The target is the bacterial [ribosomal protein bS18]-alanine N-acetyltransferase.

Target sequence: MNEISIREMRPQDLYQVLYIEKRSFPTPWTRMMFLYELHSPISFAYVATEEKEIWGYIVYRLVAQEVHIMNLAVHPERRRCGIGTALLEFCFEQSLRRGAVLFLLEVRESNEAAINLYRKMGFTPSAIRRNYYRDRGEDAIVMKLLWGDRIYGG

Starting minibinder: DDDDDDDDDDEFLSDLTEEELAQIMRQAGEVLLAETGPYRLRLTDHFAKDGAVYIDFLTIDYEDNHERYRVRARRDGDDFDFDVERID

Computed backbone of the complex, before any changes:
Amino acid sequence: MNEISIREMRPQDLYQVLYIEKRSFPTPWTRMMFLYELHSPISFAYVATEEKEIWGYIVYRLVAQEVHIMNLAVHPERRRCGIGTALLEFCFEQSLRRGAVLFLLEVRESNEAAINLYRKMGFTPSAIRRNYYRDRGEDAIVMKLLWGDRIYGG
Amino acid sequence: DDDDDDDDDDEFLSDLTEEELAQIMRQAGEVLLAETGPYRLRLTDHFAKDGAVYIDFLTIDYEDNHERYRVRARRDGDDFDFDVERID
């Protein structure tokens, strides 16, 4: 069984990251948008790898006790293999060690797979941002996870 | 020694490396936060025009209201001059 490793994203990873990004989102991040986060002292970026292949990534920010998950994607050929769950659990583990208590994100209203993953991980809808995704005027669902509530508050 | 073959075909502004451009974009975010307050920022677009770099941000306040801003970075000697404009 090949093992999935999670390590820091590096600029040389971006060729494979952008391949996934362009196949995951209607308005994908550009190379410069990833580099922007890589140069930010409040941002954290990780890749999930098997040998030299990148199968997923997460980019998040931590300010005070709040984590904002900015981008999460899994390679189309390895979806439903637990990589998204692994990346999120890694984000939780690292952020809790740094004092995080609240996790939040925006997700397209139409992105049922991502919403289902986030609900499974304990996120719940908290707000709607109208016309947040400007390409077609699609709303974003804001989802939040207060860490103490994850255990049994469902 | 190379003046055309790197990744400058798509989004390169004159003499800037990608790392320098990323730092300018980060500075633009800092300028915006200093002018508008402690909001969450999300970079939404970037482009070059007429010798300047433009960086678009979405600000999100604590009540989940959002506004859109454009920061123009224009070369001024050895540094950059930043201007902020609300665009939505």
């Amino acid at each position: 069984m090949n093992e999935i490793s999670i390590r820091e994203m590096r600029p040389q990873d971006l060729y494979q990251v952008l391949y996934i990004e362009k196949r995951s989102f209607p308005t994908p991040w550009t190379r410069m948008m990833f580099l922007y986060e890589l140069h930010s002292p409040i941002s954290f970026a990780y890749v999930a790898t098997e040998e030299k292949e990148i199968w997923g990534y997460i980019v998040y920010r931590l300010v005070a006790q709040e984590v904002h998950i900015m981008n999460l994607a899994v390679h189309p050929e390895r979806r439903r293999c637990g990589i998204g769950t692994a990346l999120l659990e890694f984000c939780f583990e690292q952020s809790l060690r740094r004092g995080a208590v609240l996790f939040l994100l925006e997700v397209r209203e139409s992105n049922e797979a991502a919403i289902n993953l986030y609900r499974k991980m304990g996120f719940t809808p908290s707000a709607i941002r109208r016309n947040y995704y400007r390409d077609r005027g699609e709303d974003a669902i804001v989802m939040k996870l207060l860490w103490g509530d994850r255990i049994y508050g469902g | 020694d190379d003046d055309d073959d790197d990744d400058d075909d798509d989004e390169f502004l004159s003499d800037l490396t990608e790392e320098e451009l990323a730092q300018i974009m980060r500075q633009a975010g800092e300028v915006l936060l200093a002018e508008t307050g402690p909001y969450r920022l999300r970079l939404t677009d970037h482009f070059a025009k007429d010798g300047a770099v433009y960086i678009d941000f979405l600000t999100i306040d604590y009540e989940d209201n959002h506004e859109r801003y454009r920061v123009r970075a224009r070369r001024d000697g050895d540094d950059f001059d930043f201007d902020v404009e609300r665009i939505d």

Every structure and outcome here is a model's prediction, and none has been checked by experiment.

## Step 1: R40E/R42H/F57K

With R40E/R42H/F57K, computed binding goes down sharply. In the baseline, which for now is the starting design, binder R42 on strand 1 reaches the target's E106 with a salt bridge and hydrogen-bonds to its Y132 and M70 backbone. Binder F57 on strand 2 rests against target Y36, while binder R40 sits near a like charge, target R129. The mutant has no reliable pose, so we cannot tell which change matters, although lysine is a poor substitute for aromatic packing.

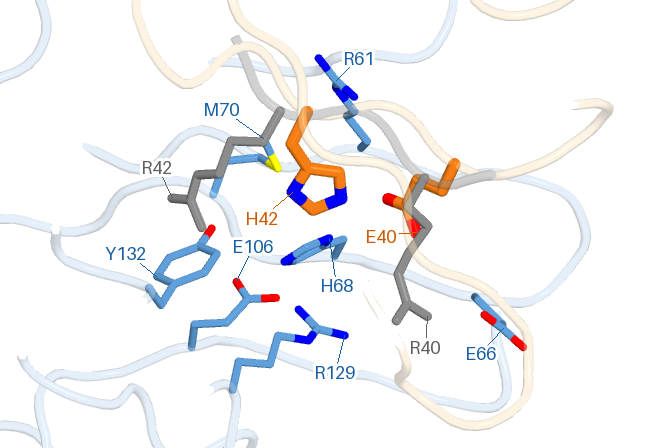
R42H and R40E near target R61, M70, E106, R129 and Y132, with old side chains gray, new ones orange and target residues blue. Only one of the repeated predictions is pictured each time, with dashes for its possible hydrogen bonds; the text follows the consensus of the predictions, so the two can differ.

## Step 2: E18D/Q23E/M25Q

E18D/Q23E/M25Q, all on helix 1, ranks far worse. Binder E18 normally pairs with target R31 and lies along M32 and L35, binder M25 touches target M32 and Y36, and binder Q23 has no stable partner. Aspartate shortens the reach at 18, and glutamine brings a polar amide to a greasy surface. Either could hurt, but the model no longer places the binder confidently enough to say.

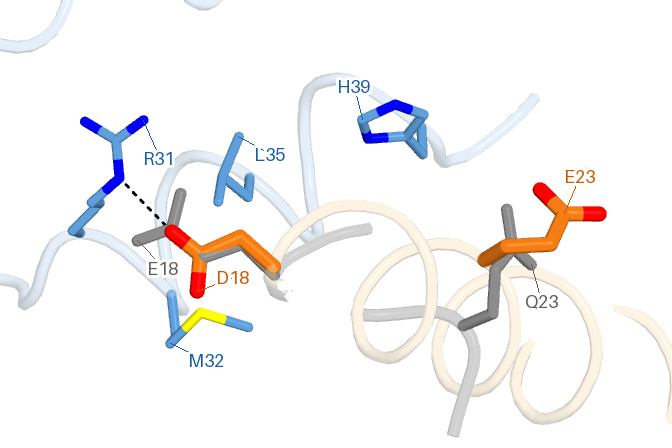
E18D and Q23E beside target R31, M32, L35 and H39.

## Step 3: L43W/F57L/D64Y

L43W/F57L/D64Y makes the design much less likely to bind, by the model. Binder L43 and F57 both lean on target Y36, with L43 also meeting M33, and binder D64 on strand 3 forms a salt bridge to target R129. These mutations reshape a hydrophobic cluster and remove a charge pair at once. No convincing complex emerges, and the causes remain entangled.

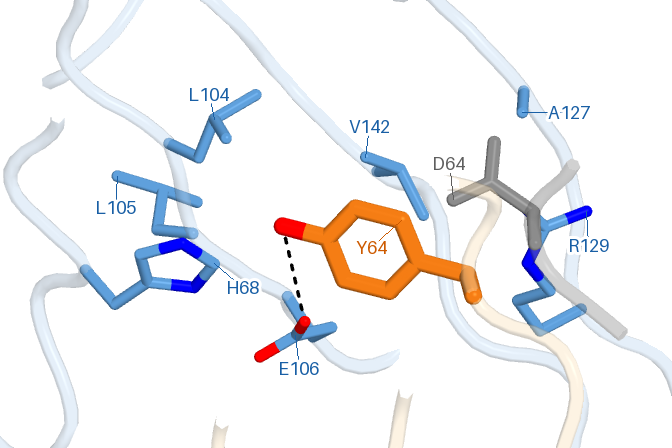
D64Y among target H68, L104, E106 and R129.

## Step 4: E11A/L58M

After E11A/L58M, computed binding is essentially unchanged. The binder's loop position 11 makes no lasting contact with either side chain. On strand 2, methionine lies against target Y132 as leucine did, a conservative hydrophobic exchange. Binder A22 loses touch with target L35 at no evident cost, and the baseline stays.

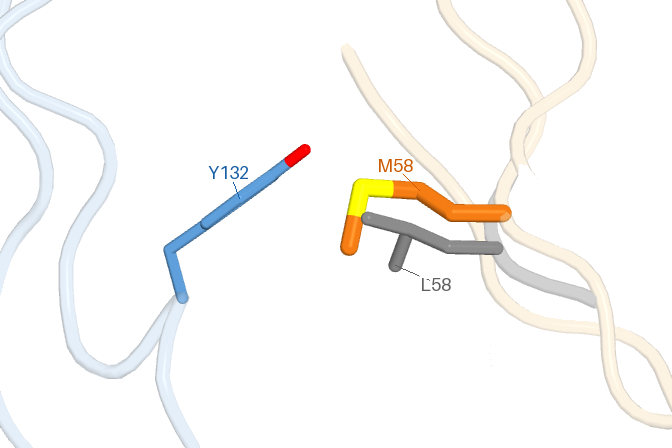
L58M next to target Y132.

## Step 5: M25L/H66D

The pair M25L/H66D ranks far below the baseline. Binder H66 had been lying against target R129 and hydrogen-bonding to the R130 backbone. Aspartate might seem a natural partner for arginine, but it lacks the ring's packing surface, and leucine changes the shape presented to target M32 and Y36. Without a trustworthy pose, neither mutation can be singled out.

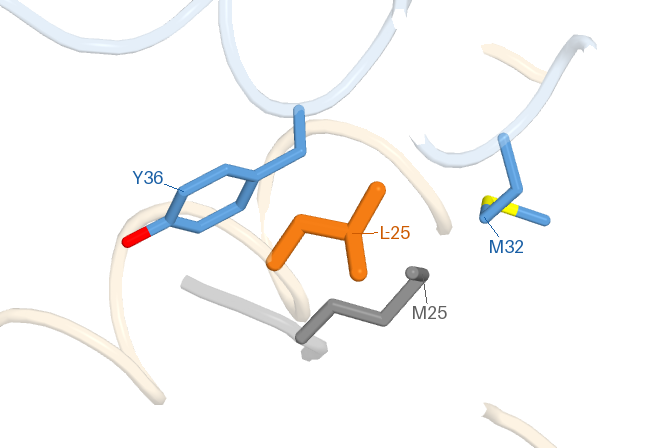
M25L facing target M32 and Y36.

## Step 6: L43N

L43N alone sends computed binding steeply down. The binder's leucine sat against target M33 and Y36, and with asparagine the model finds no dependable docking. Asparagine is similar in size but polar, and burying its amide against those side chains would cost hydration with little in return. This isolated change suggests that position 43 is a hydrophobic anchor.

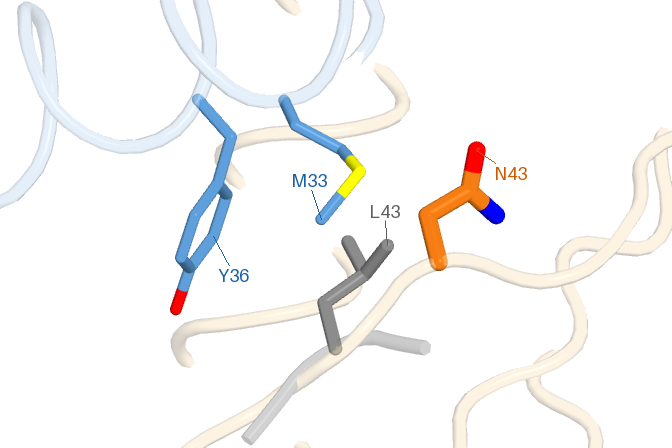
L43N against target M33 and Y36.

## Step 7: Q23K

Q23K ranks level with the baseline and is not kept. Neither glutamine nor lysine at this helix 1 position engages the target consistently, so the added charge has little to act on. Nearby, binder R26 loses its hydrogen bond to the backbone of target H39, a hint that this bond contributes little.

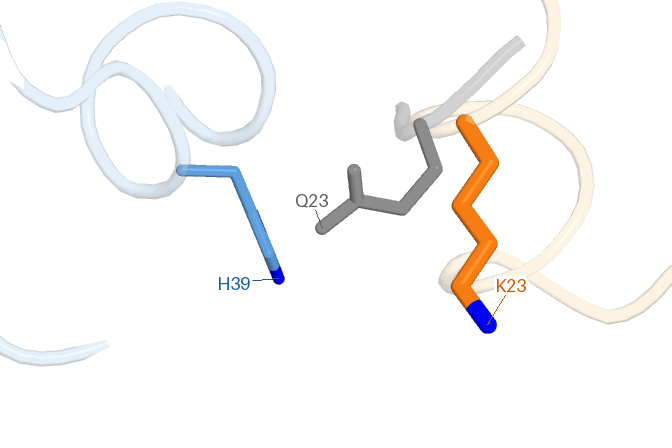
Q23K near target H39.

## Step 8: E11A/L41V/D64G

With E11A/L41V/D64G, the model finds the binder less likely to bind. Binder position 11 remains out of contact, and V41 preserves leucine's main-chain hydrogen bond to target R61. Binder G64, however, only grazes target R129, where aspartate made a salt bridge. That loss is the likeliest explanation, though it is not isolated and glycine may also loosen the strand. The bond from binder R26 to target H39 disappears again.

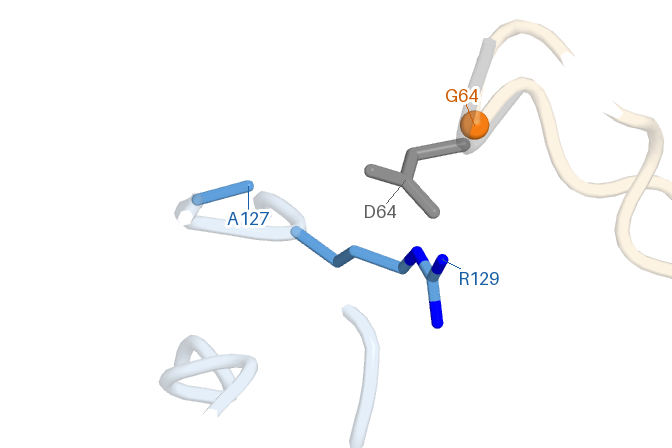
D64G beside target A127 and R129.

## Step 9: R26V

Computed binding goes up with R26V, which becomes the baseline. The binder's arginine touched target S40 and hydrogen-bonded to the H39 backbone. Valine gives up that bond and nestles against target Y36, H39 and S40, while binder E19 also comes to rest on H39. A compact nonpolar group seems to fit the end of this target helix better than a long, flexible cation.

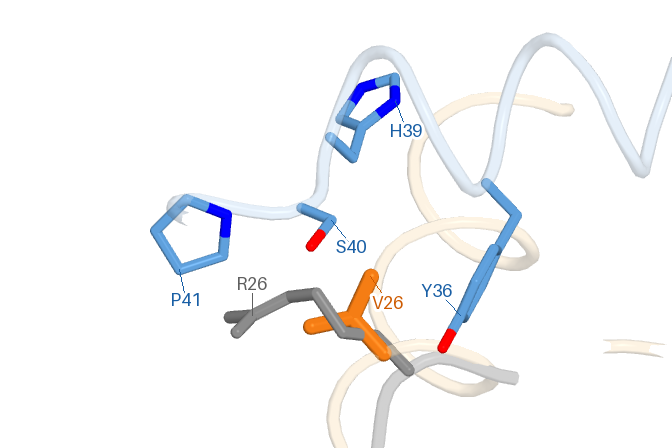
R26V with target Y36, H39, S40 and P41.

## Step 10: M25A/H66Q

M25A/H66Q ranks better and is carried forward. Binder A25 still meets target Y36, so methionine's length appears unnecessary. On strand 3, binder H66 was resting on target R129, whereas glutamine hydrogen-bonds to the R130 backbone and lies against Y132.

The neighbours adjust too: binder R40 gains a hydrogen bond to target H68, binder E18 leaves target M32, and binder R42 loses its salt bridge to target E106. The gain belongs to the pair of mutations, as neither is tested alone.

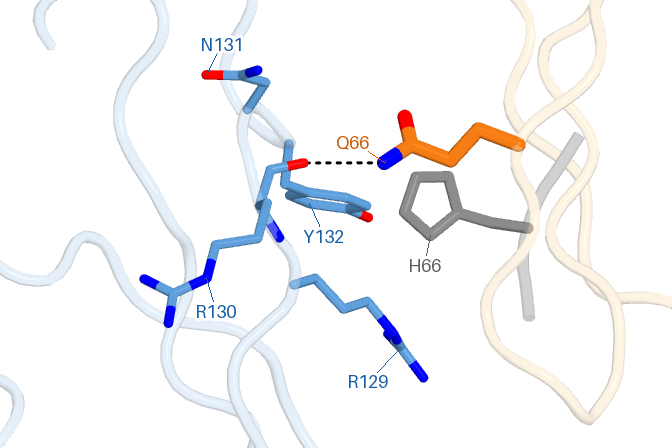
H66Q alongside target R129, R130, N131 and Y132.

## Step 11: L41V/R42D/L58D

By the model, L41V/R42D/L58D is more likely to bind, and it becomes the baseline. Binder R42, by now only packing on target M70 and Y132, gives way to an aspartate that pairs with target R61. Binder L58 had drifted out of contact, and D58 forms a salt bridge to target R134. Binder V41 keeps the main-chain bond to target R61 but gives up leucine's contact with Y36.

Around them, binder Y39 gains a hydrogen bond to target E66, and binder I60 leaves target Y132. Binder R40 settles on target M70, though close to the positive R61. Matching acids to this arginine-rich face plausibly explains the gain, but the mutations cannot be credited separately.

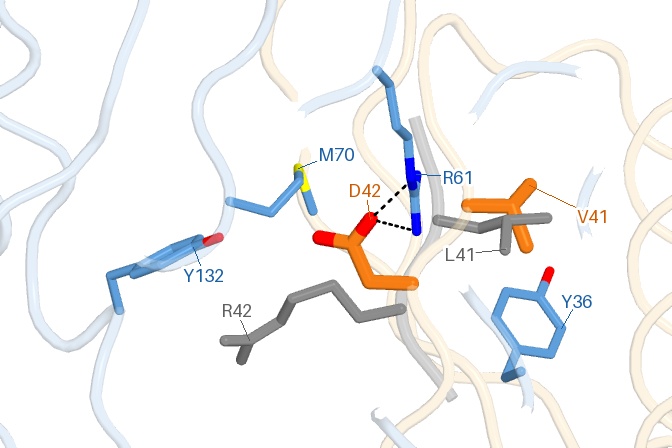
R42D and L41V near target Y36, R61, M70 and Y132.

## Step 12: D88E

D88E leaves the ranking about where it was and is not adopted. The binder's C-terminal residue holds no steady contact with the target in either form. Lengthening an acid seems to achieve little when it has no partner.

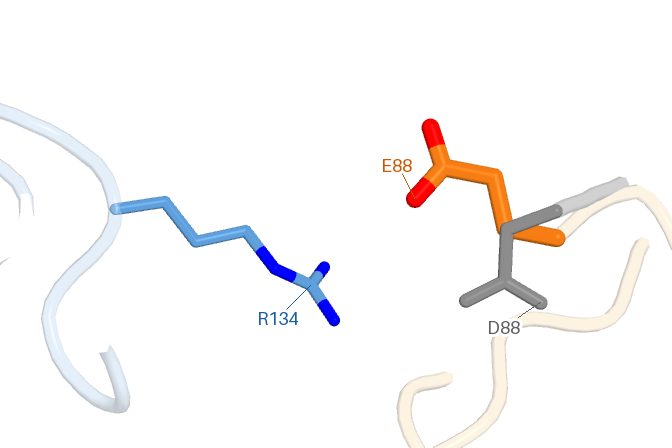
D88E with target R134.

## Step 13: E19K/R40M

For E19K/R40M, computed binding goes down. Binder K19 touches target H39 just as glutamate did, so the visible change is on strand 1. Despite lying near target R61 and R129, binder R40 forms a salt bridge to target E106 and hydrogen bonds to H68 and Y132. Methionine keeps the packing on target H68 and M70 but none of the polar bonds. Those bonds probably outweigh the repulsion, although the charge reversal at 19 may also contribute.

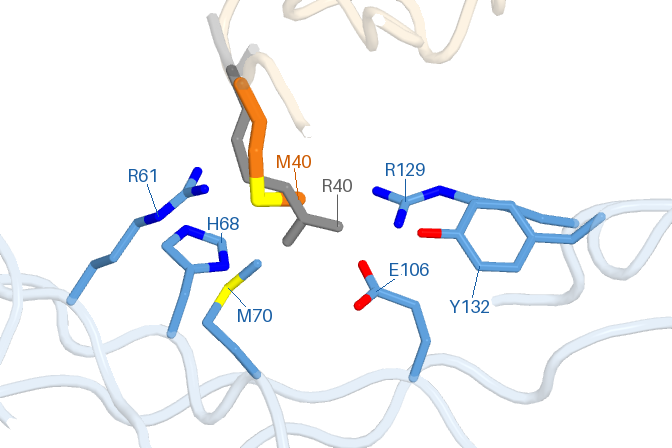
R40M surrounded by target R61, H68, M70, E106, R129 and Y132.

## Step 14: L33A

The model rates L33A about as likely to bind as the baseline, which stands. This helix 1 residue of the binder is away from the target before and after, so trimming it removes nothing from the interface.

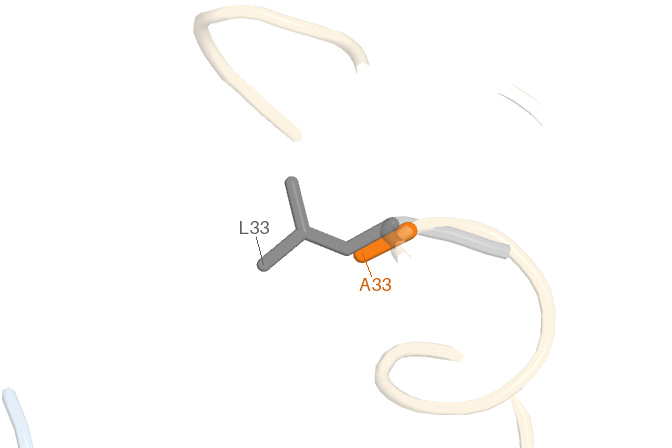
L33A, with no target residue near enough to draw.

## Step 15: D9E/A25L/V26Y

D9E/A25L/V26Y ranks worse. The binder's loop position 9 stays clear of the target, and L25 adds target M32 to its contact with Y36. Binder Y26 shifts toward target S40 and P41, abandoning the Y36 and H39 contacts that valine made. The ring may be too large for valine's niche. Leucine at 25 has now appeared in two poorer designs, though, so it may share the responsibility despite its extra packing.

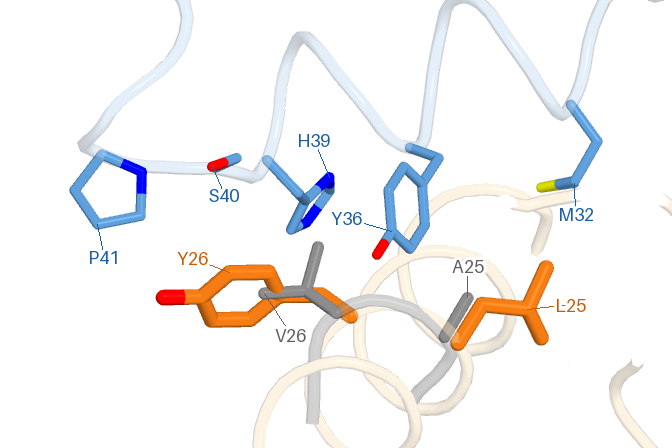
V26Y and A25L facing target M32, Y36, H39, S40 and P41.

## Step 16: Y39K/R68G

Computed binding holds steady with Y39K/R68G, so the baseline is retained. Binder Y39 loses its hydrogen bond to target E66, and lysine finds no salt bridge in its place. On strand 3, glycine removes both the packing and the charge repulsion between binder R68 and target R134, while binder I60 regains target Y132. Either these contacts are minor or the changes cancel.

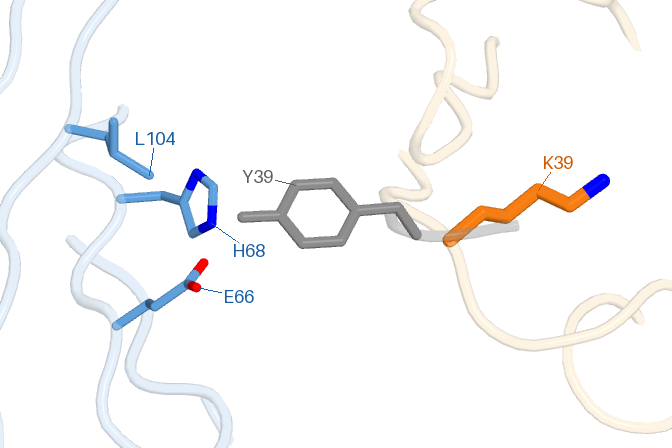
Y39K near target E66, H68 and L104.

## Step 17: D8A

D8A ranks no differently to speak of and is left out. The residue lies in the binder's acidic N-terminal stretch, where neither aspartate nor alanine makes a persistent contact with the target.

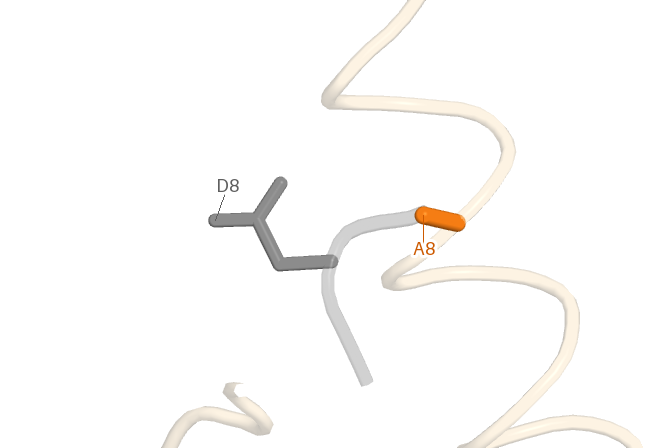
D8A, with the old binder superposed on the new pose and no target residue close enough to show.

## The resulting design

The best design is the one from step 11, carrying M25A/R26V/L41V/R42D/L58D/H66Q. It ranks far better than the start and has a confidently predicted interface.

Final sequence: DDDDDDDDDDEFLSDLTEEELAQIAVQAGEVLLAETGPYRVDLTDHFAKDGAVYIDFDTIDYEDNQERYRVRARRDGDDFDFDVERID

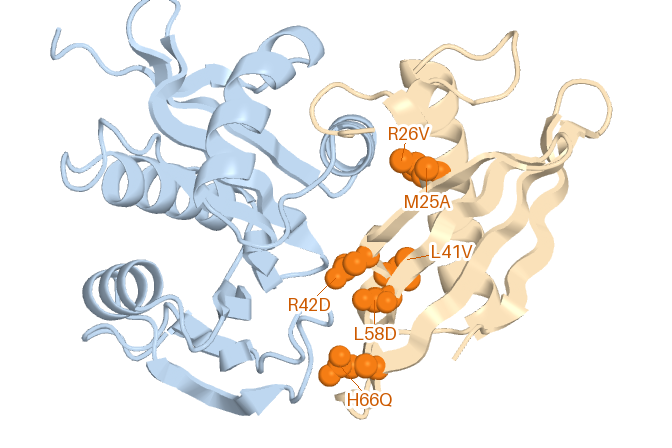
The whole final complex, with the target pale blue, the binder pale orange and side chains that differ from the start as orange spheres.

## What this target wants

On the target's helical patch of M32, M33, L35, Y36 and H39, the predictions favor closely fitted nonpolar side chains. The clearest evidence is for leucine at binder 43 and a compact valine at 26. Binder L21, A22, A25 and F57 complete this surface, and E18 pairs with target R31 at its edge, though none is tested alone.

On the target's strands and adjoining loop, the predictions favor charges matched site by site: aspartates at binder 42, 58 and 64 for target R61, R134 and R129, and arginine at binder 40 for target E106, H68 and Y132. Binder 41 supplies a main-chain bond with either leucine or valine. Binder Q66 arrives with a gain but has no steady contact in the final complex, so its role is uncertain.

The model argues against a polar residue at binder 43 and, less directly, against bulk at 26 or removing the charges at 40 and 64. Mutations away from the interface do little for computed binding.